Side-chain swaps in an antibody Fv against an Oceanithermus DUF503 domain-containing protein

Target: MKTYVGVFTARLETPWVTSLKEKRAVIRPVMERIKARFPVSAARVAGLDEHGWEQVGFSVVGGDAEWVDGVLDAVERFLYAAGEYRVVVLAREVLVFDGTMTPGAER

Starting Fv: VH: EVKLLESGPGLVQPSQTLSLTCTVSGFSLNNRGVSWVRQPPGKGLEWIAAIYPFDNVEYNSALKSRLSINRDTSKSQVFLKMNSLQTEDTAIYFCTRYLSTSPFNYWGPGTMVTVSS VL: DIQMTQSPPSLSASLGDKVTITCQASQDINKRLAWYQQKPGKAPRQLIRYASILSLGTPSRFSGSGSGRDFSFSISNVASEDIASYYCLQDMRQFTFGAGTKLEIK

A model of the two together, with the target as the first chain:
Amino acid sequence: MKTYVGVFTARLETPWVTSLKEKRAVIRPVMERIKARFPVSAARVAGLDEHGWEQVGFSVVGGDAEWVDGVLDAVERFLYAAGEYRVVVLAREVLVFDGTMTPGAER
Amino acid sequence: EVKLLESGPGLVQPSQTLSLTCTVSGFSLNNRGVSWVRQPPGKGLEWIAAIYPFDNVEYNSALKSRLSINRDTSKSQVFLKMNSLQTEDTAIYFCTRYLSTSPFNYWGPGTMVTVSS
Amino acid sequence: DIQMTQSPPSLSASLGDKVTITCQASQDINKRLAWYQQKPGKAPRQLIRYASILSLGTPSRFSGSGSGRDFSFSISNVASEDIASYYCLQDMRQFTFGAGTKLEIK
Repeated sequence: MKTYVGVFTARLETPWVTSLKEKRAVIRPVMERIKARFPVSAARVAGLDEHGWEQVGFSVVGGDAEWVDGVLDAVERFLYAAGEYRVVVLAREVLVFDGTMTPGAER
Repeated sequence: EVKLLESGPGLVQPSQTLSLTCTVSGFSLNNRGVSWVRQPPGKGLEWIAAIYPFDNVEYNSALKSRLSINRDTSKSQVFLKMNSLQTEDTAIYFCTRYLSTSPFNYWGPGTMVTVSS
Repeated sequence: DIQMTQSPPSLSASLGDKVTITCQASQDINKRLAWYQQKPGKAPRQLIRYASILSLGTPSRFSGSGSGRDFSFSISNVASEDIASYYCLQDMRQFTFGAGTKLEIK
């Protein structure tokens, strides 16, 4: 039985927004609804100090690749529908975790 | 093998509510979305509604006030209701499977709905 | 909402011709566009996904291209079995089909 990790990152564009407070009011409710509705971890990952865009990311772990992919499908559809922003998908993958440990990066 | 099959009333009268069922096999509704698409005779395709895992839904904005989509995952069924039917709602109604890498890649054969007094 | 303008509404071709159908989106949809074939009395069949990727079982004489707002679909070496209506679909925000193109063989 394999473990799968689904990853989905997107850029949310709000070019009409002129302040960080205004951006947060558009994006934060969507992120909270996603976390409440779907079994995903969610984070703001870039553009935190920009008022015109923000990069967000989501992840999910499961034992069934189709289920993991379907969770990400549902999150993506919700994200496109939920708010007044443009969505640009940056990355979406379903990765297999097969029990082989990869050494951490040397730093 | 992925299959979808629509069932519905055939003939309905104006102002009544349409109820359609899509029964699926070969995949789980917990894993994939299902969408409804209609086609009036001799005309093009029109998307109606979709339902995804965790009961996330989308509706065609022009029809939204008349639509309700639901599902019963244990029976592998998706249900569409459309209120206040008019003759222009006469169409073949299809259900189809959604996934982001290949949207609407499997279709049912469709069911004809005629709205006539 | 995203509108899709598909051209032409109908085409007449001889066997062996190359035909081209276009779709234009009202806004940038990246490559979130698919092409469907529908033969009379049948459900649609997906031919192309992600603007240019052939779906399983699609003959190589079908092709698609484009990104952003402007998309093309071509059939090279048109055959009698290609008599059908063809539709584009965007799936970036909701779902919008083009109005369709009816292909006939003269």

The site centers on a target helix that presents acidic Glu66, Asp69, Asp73 and Glu76 alongside Trp67, Arg77, Phe78 and Tyr80. Phe38 and Pro39 add a hydrophobic loop patch, and Arg86 and Arg92 lie on strands. Binder residues are marked HC (heavy chain) or LC (light chain) and numbered sequentially along each chain, while unmarked residues are the target's. All structures and binding outcomes here are predictions from modeling, not measurements. Each mutant is built on and compared with the baseline, the best design so far.

The first mutant, HC Asp55Tyr in CDR-H2 with HC Ser100Gly in CDR-H3, is a large predicted loss. HC position 55 only grazes Arg37 either way. Glycine keeps the backbone hydrogen bond to Asp73 but lacks the hydroxyl that bonded to Asp73 and Arg92, the likelier cause.

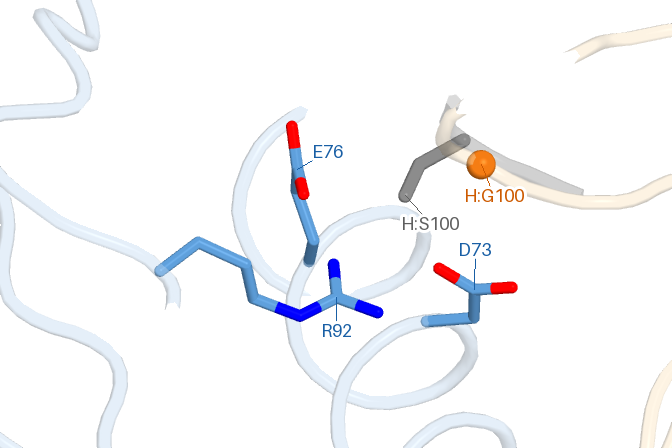
HC Ser100Gly near Asp73, Glu76 and Arg92, with the old side chain gray, the new one orange and target residues blue. The close-ups each come from a single predicted structure, whose polar contacts are dashed; the discussion ignores those that don't recur across predictions.

Combining HC Pro53His and Leu99Gly with LC Arg93Lys and Gln94Phe in CDR-L3 is predicted to be strongly deleterious. The original HC residues hardly touch the target, while the LC pair make hydrogen bonds to Tyr80 and Arg77. No reliable pose emerges, so contacts cannot identify the cause.

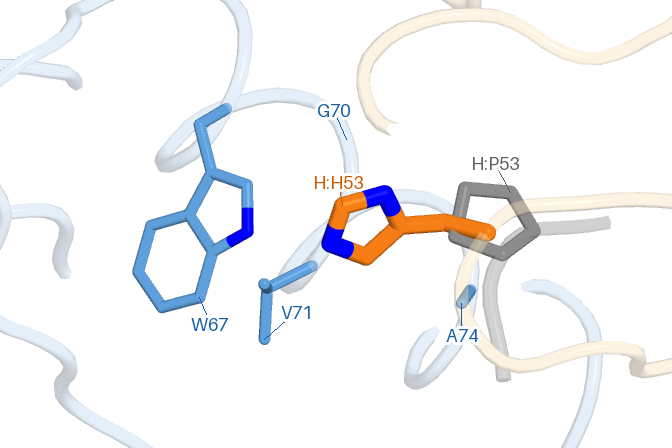
HC Pro53His with Trp67, Gly70, Val71 and Ala74.

HC Phe54Leu with LC Gln94Gly outperforms in silico and becomes the baseline. Leucine covers Phe38, Pro39 and Val71 as phenylalanine did, and glycine retains the backbone hydrogen bond to Arg77. HC Pro53 now rests against Gly70, so the smaller hydrophobe may let CDR-H2 settle closer, though neither swap is tested alone.

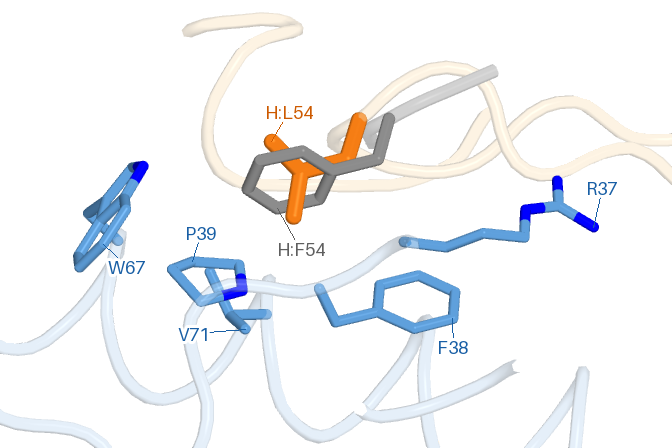
HC Phe54Leu beside Arg37, Phe38, Pro39, Trp67 and Val71.

A mutant carrying HC Tyr52Thr, Leu54Lys and Tyr98Phe plus LC Asp28Lys in CDR-L1 underperforms badly in silico. Its pose is uncertain, but chemistry suggests reasons. Both tyrosines hydrogen-bonded to Arg77, one lysine brings charge to the hydrophobic patch, and the other replaces the salt-bridge partner of Arg86 with a like charge.

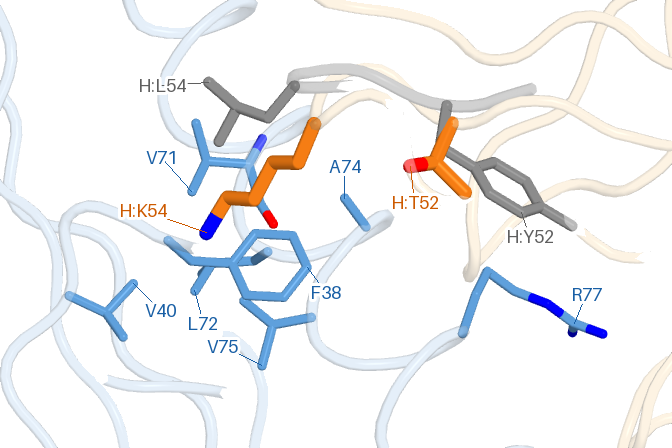
HC Leu54Lys and Tyr52Thr laid onto the baseline pose, near Phe38, Val71, Ala74 and Arg77.

HC Tyr98Asn and Ser100Thr with LC Arg93Leu give a large predicted loss. Asparagine holds none of the tyrosine's contacts with Asp73 and Arg77, and threonine still bonds to Asp73 but not Arg92. Leucine trades hydrogen bonds to the target backbone for packing on Ala81. HC Arg32, in CDR-H1, also loses its salt bridge to Asp73.

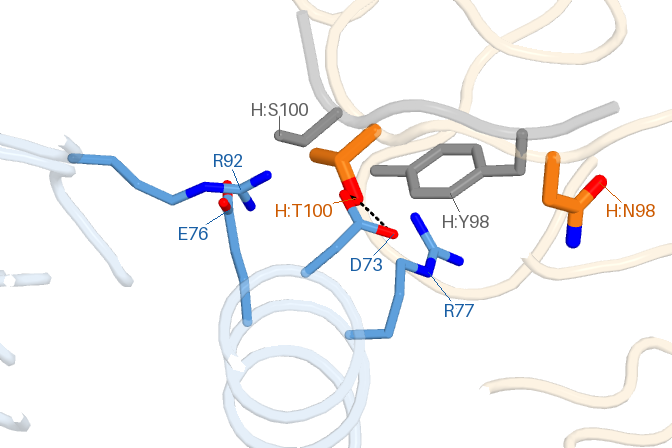
HC Ser100Thr and Tyr98Asn among Asp73, Glu76, Arg77 and Arg92.

Together, HC Asn31Arg, Tyr52Val and Pro53His are predicted to be highly deleterious. The arginine leaves Glu66 and Trp67 to pair with Asp64, valine gives up the tyrosine's hold on Ala74 and Arg77, and histidine stays against Gly70. The pose shifts, separating HC Arg32 from Asp69 and Asp73, which the new peripheral salt bridge apparently cannot offset.

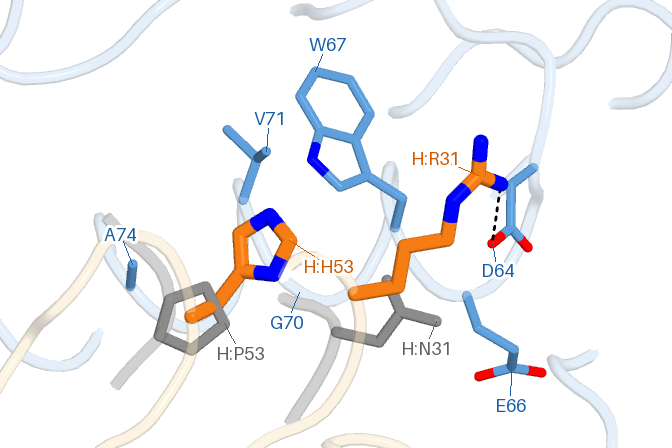
HC Asn31Arg and Pro53His near Asp64, Glu66, Trp67 and Gly70.

Pairing HC Asn31Tyr with Tyr98Glu produces a large predicted loss. The new tyrosine adds a hydrogen bond to Asp64. Glutamate forms a salt bridge with Arg77 but also sits near Asp73, where repulsion is likely. Meanwhile HC Arg32 loses Asp73, and HC Tyr52 no longer bonds to Arg77.

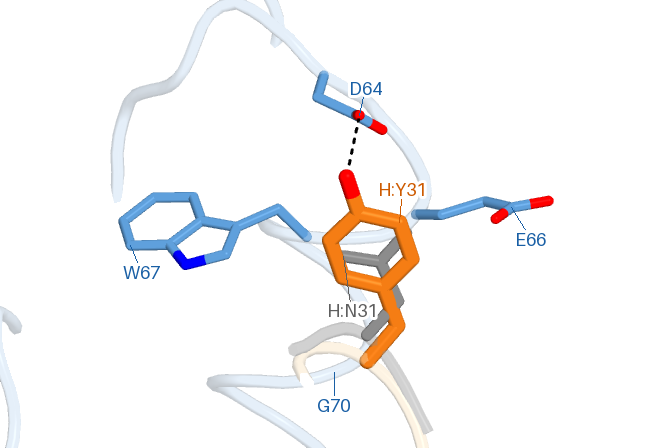
HC Asn31Tyr alongside Asp64, Glu66, Trp67 and Gly70.

HC Leu54Met with LC Arg32Phe underperforms by a wide margin in silico. Modeling yields no trustworthy pose. Methionine remains hydrophobic, whereas phenylalanine cannot reproduce the arginine's salt bridge to Glu76 or hydrogen bond to Tyr80, making the LC swap the more plausible suspect.

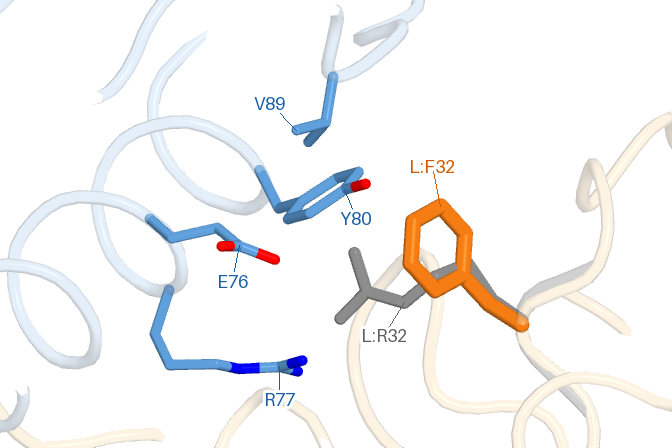
LC Arg32Phe overlaid on the baseline pose, with Glu76, Arg77, Tyr80 and Val89.

For HC Tyr52Thr and Pro53Leu with LC Asp91His, the predicted loss is large. Threonine only brushes Ala74 and misses Arg77, leucine extends to Trp67, and histidine preserves the backbone bond to Arg77. HC Arg32 moves from Asp69 and Asp73 to Glu66, suggesting that the altered CDR-H2 seats the heavy chain differently.

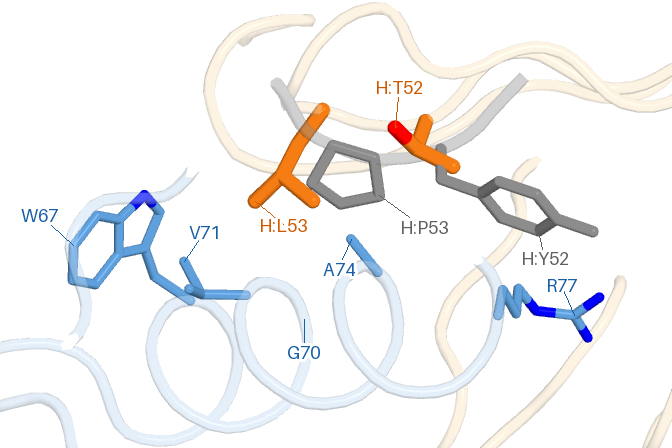
HC Pro53Leu and Tyr52Thr near Trp67, Gly70, Ala74 and Arg77.

Introducing HC Asn31Phe, Tyr52Leu and Leu54Ala with LC Arg32His is predicted to be strongly deleterious. The placement is too uncertain to read. Leucine cannot make the tyrosine's hydrogen bond to Arg77, alanine offers the Phe38 patch less surface, and histidine is a weak partner for Glu76. Any of these could contribute.

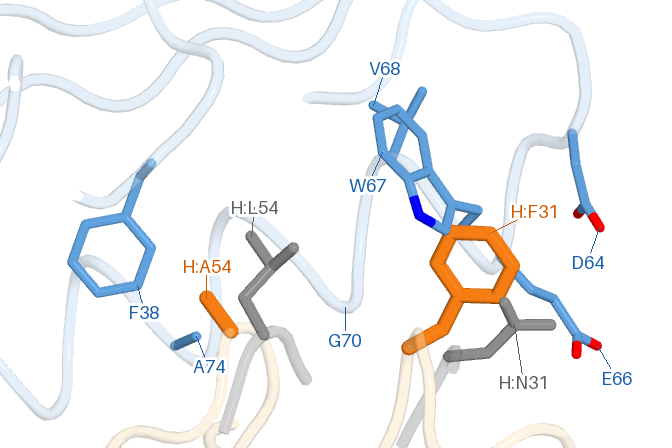
HC Asn31Phe and Leu54Ala superimposed on the baseline pose, near Phe38, Glu66 and Trp67.

HC Asn56Asp, Tyr98Phe and Leu99Val with LC Gly94His underperform in silico. Aspartate gains a salt bridge to Arg37 but drops the asparagine's packing on Phe78 and hydrogen bond to the Ala74 backbone. Phenylalanine still lies against Arg77, without the hydrogen bond or the Asp73 contact. Valine and histidine leave their positions' contacts unchanged, pointing tentatively to the first two swaps.

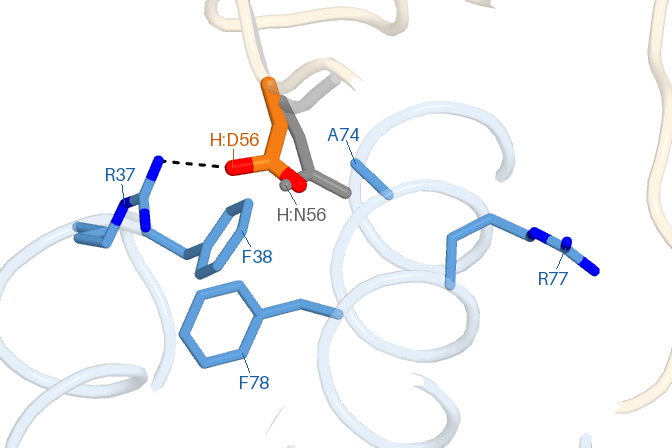
HC Asn56Asp with Arg37, Phe38, Ala74, Arg77 and Phe78.

The combination of HC Arg32Lys, Tyr52Asp and Tyr98Leu is a large predicted loss, with no dependable pose. Lysine keeps the charge but may span Asp69 and Asp73 less well than arginine's broad guanidinium. Both aromatic rings against Arg77 are also gone.

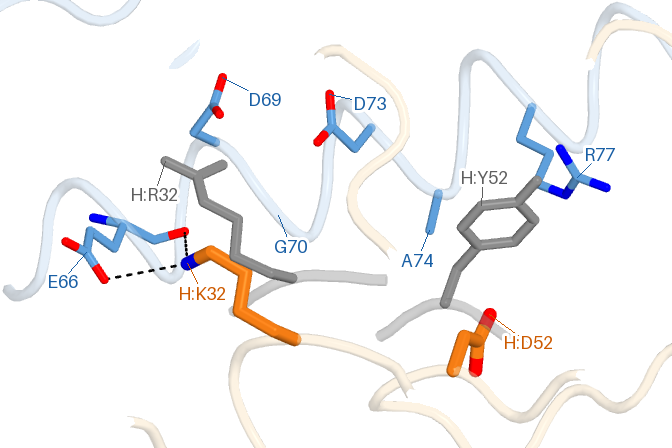
HC Arg32Lys and Tyr52Asp near Asp69, Asp73, Ala74 and Arg77.

LC Asn30Asp, Met92Ala and Arg93Pro are predicted to be beneficial and carry forward into the baseline. The aspartate makes no lasting contact where asparagine grazed Arg86 and Val88, though nearby LC Asp28 gains a backbone bond to Arg86. Alanine packs against Tyr80 as methionine did. Proline joins it, giving up the arginine's hydrogen bonds to the backbone of Tyr80, Gly83 and Tyr85. A stiffer, more compact CDR-L3 may suit this aromatic surface.

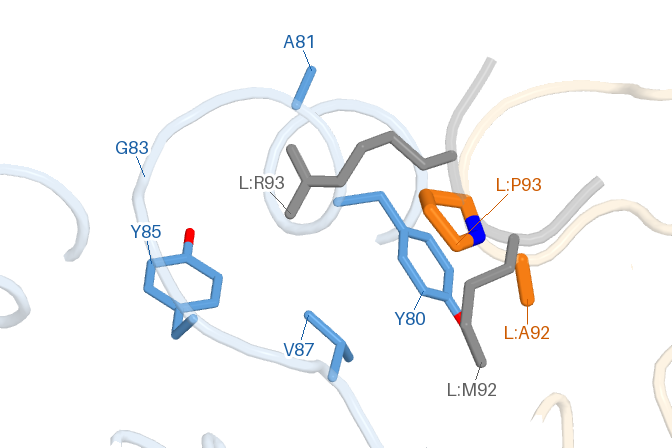
LC Arg93Pro and Met92Ala beside Tyr80, Ala81, Gly83 and Tyr85.

HC Asn31Ala with LC Ala92Ile and Phe95Ala underperforms sharply in silico. The HC alanine keeps Glu66 but loses Trp67, and removing the LC phenylalanine takes a ring off Arg77. Isoleucine reaches beyond Tyr80 to Glu76 and Arg77, apparently without compensating. The salt bridge from HC Arg32 to Asp73 breaks again.

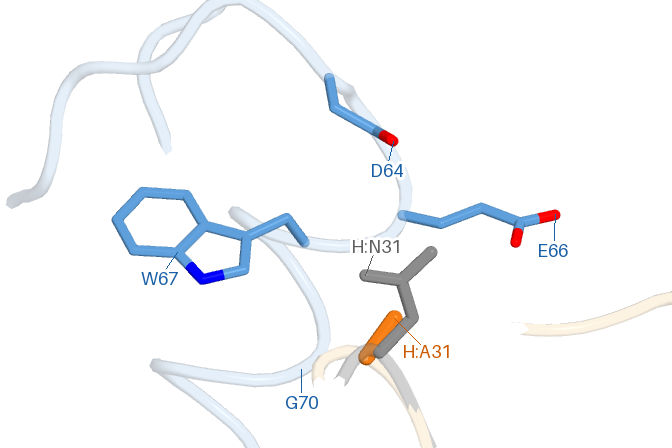
HC Asn31Ala with Asp64, Glu66, Trp67 and Gly70.

Within CDR-L3, LC Asp91Val, Ala92Pro and Gly94Asn are predicted to be highly deleterious. Proline maintains the Tyr80 packing, but LC positions 91 and 94 lose their backbone hydrogen bonds to Arg77, while LC Pro93 picks one up. These swaps may reshape the loop that holds the target's arginine.

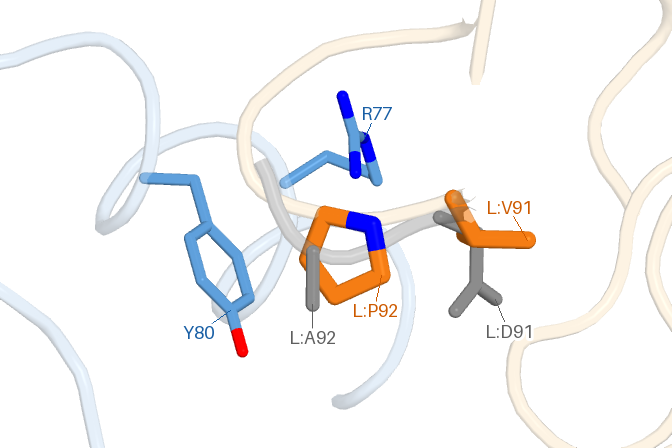
LC Ala92Pro and Asp91Val next to Arg77 and Tyr80.

HC Asn56Leu, Leu99Val and Asn105Leu with LC Asp91Tyr deliver a predicted gain and become the baseline. HC Leu56 exchanges the Ala74 hydrogen bond and Phe38 contact for packing across Ala74, Arg77 and Phe78, a surface that plausibly suits a hydrophobe. The tyrosine keeps the backbone bond to Arg77, and LC Arg32 is no longer close to that like charge. HC Val99 only skims the target and HC position 105 has no steady contact with it, leaving their roles unexplained.

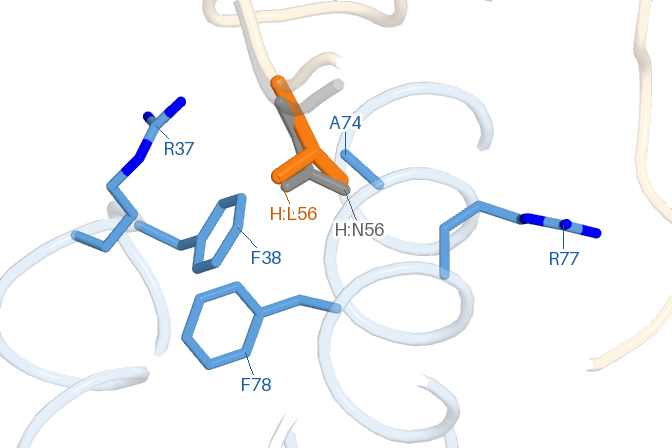
HC Asn56Leu among Arg37, Phe38, Ala74, Arg77 and Phe78.

This mutant is the best overall, with a confidently modeled interface and a large predicted gain over the start. It carries HC Phe54Leu, Asn56Leu, Leu99Val and Asn105Leu, and LC Asn30Asp, Asp91Tyr, Met92Ala, Arg93Pro and Gln94Gly.

Final Fv: VH: EVKLLESGPGLVQPSQTLSLTCTVSGFSLNNRGVSWVRQPPGKGLEWIAAIYPLDLVEYNSALKSRLSINRDTSKSQVFLKMNSLQTEDTAIYFCTRYVSTSPFLYWGPGTMVTVSS VL: DIQMTQSPPSLSASLGDKVTITCQASQDIDKRLAWYQQKPGKAPRQLIRYASILSLGTPSRFSGSGSGRDFSFSISNVASEDIASYYCLQYAPGFTFGAGTKLEIK

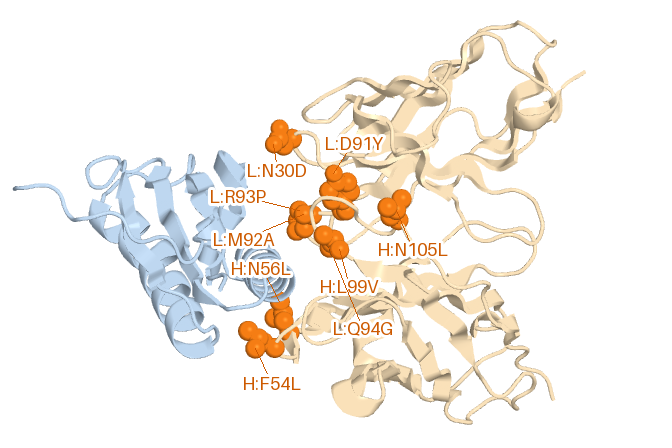
The whole final complex, with the target pale blue, the binder pale orange and side chains that differ from the start as orange spheres.

The predictions favor a binder that surrounds Arg77, using tyrosines at HC 52 and 98, an acid at HC 58, an aromatic ring at LC 95, and backbone hydrogen bonds from LC 91 and 94. The acidic side of the helix suits HC Arg32 spanning Asp69 and Asp73, with the HC Ser100 hydroxyl linking Asp73 and Arg92. Leucines at HC 54 and 56 fit the surfaces around Phe38 and Phe78, while LC Ala92, Pro93 and Arg32 cover Tyr80. HC Asn31 and Pro53 are worth keeping against Trp67 and Gly70.

The predictions disfavor replacing either HC tyrosine, placing an acid beside Asp73, or gaining peripheral contacts at the expense of the salt bridge from HC Arg32 to Asp73. Every mutant combines swaps, so these preferences for individual positions remain inferences.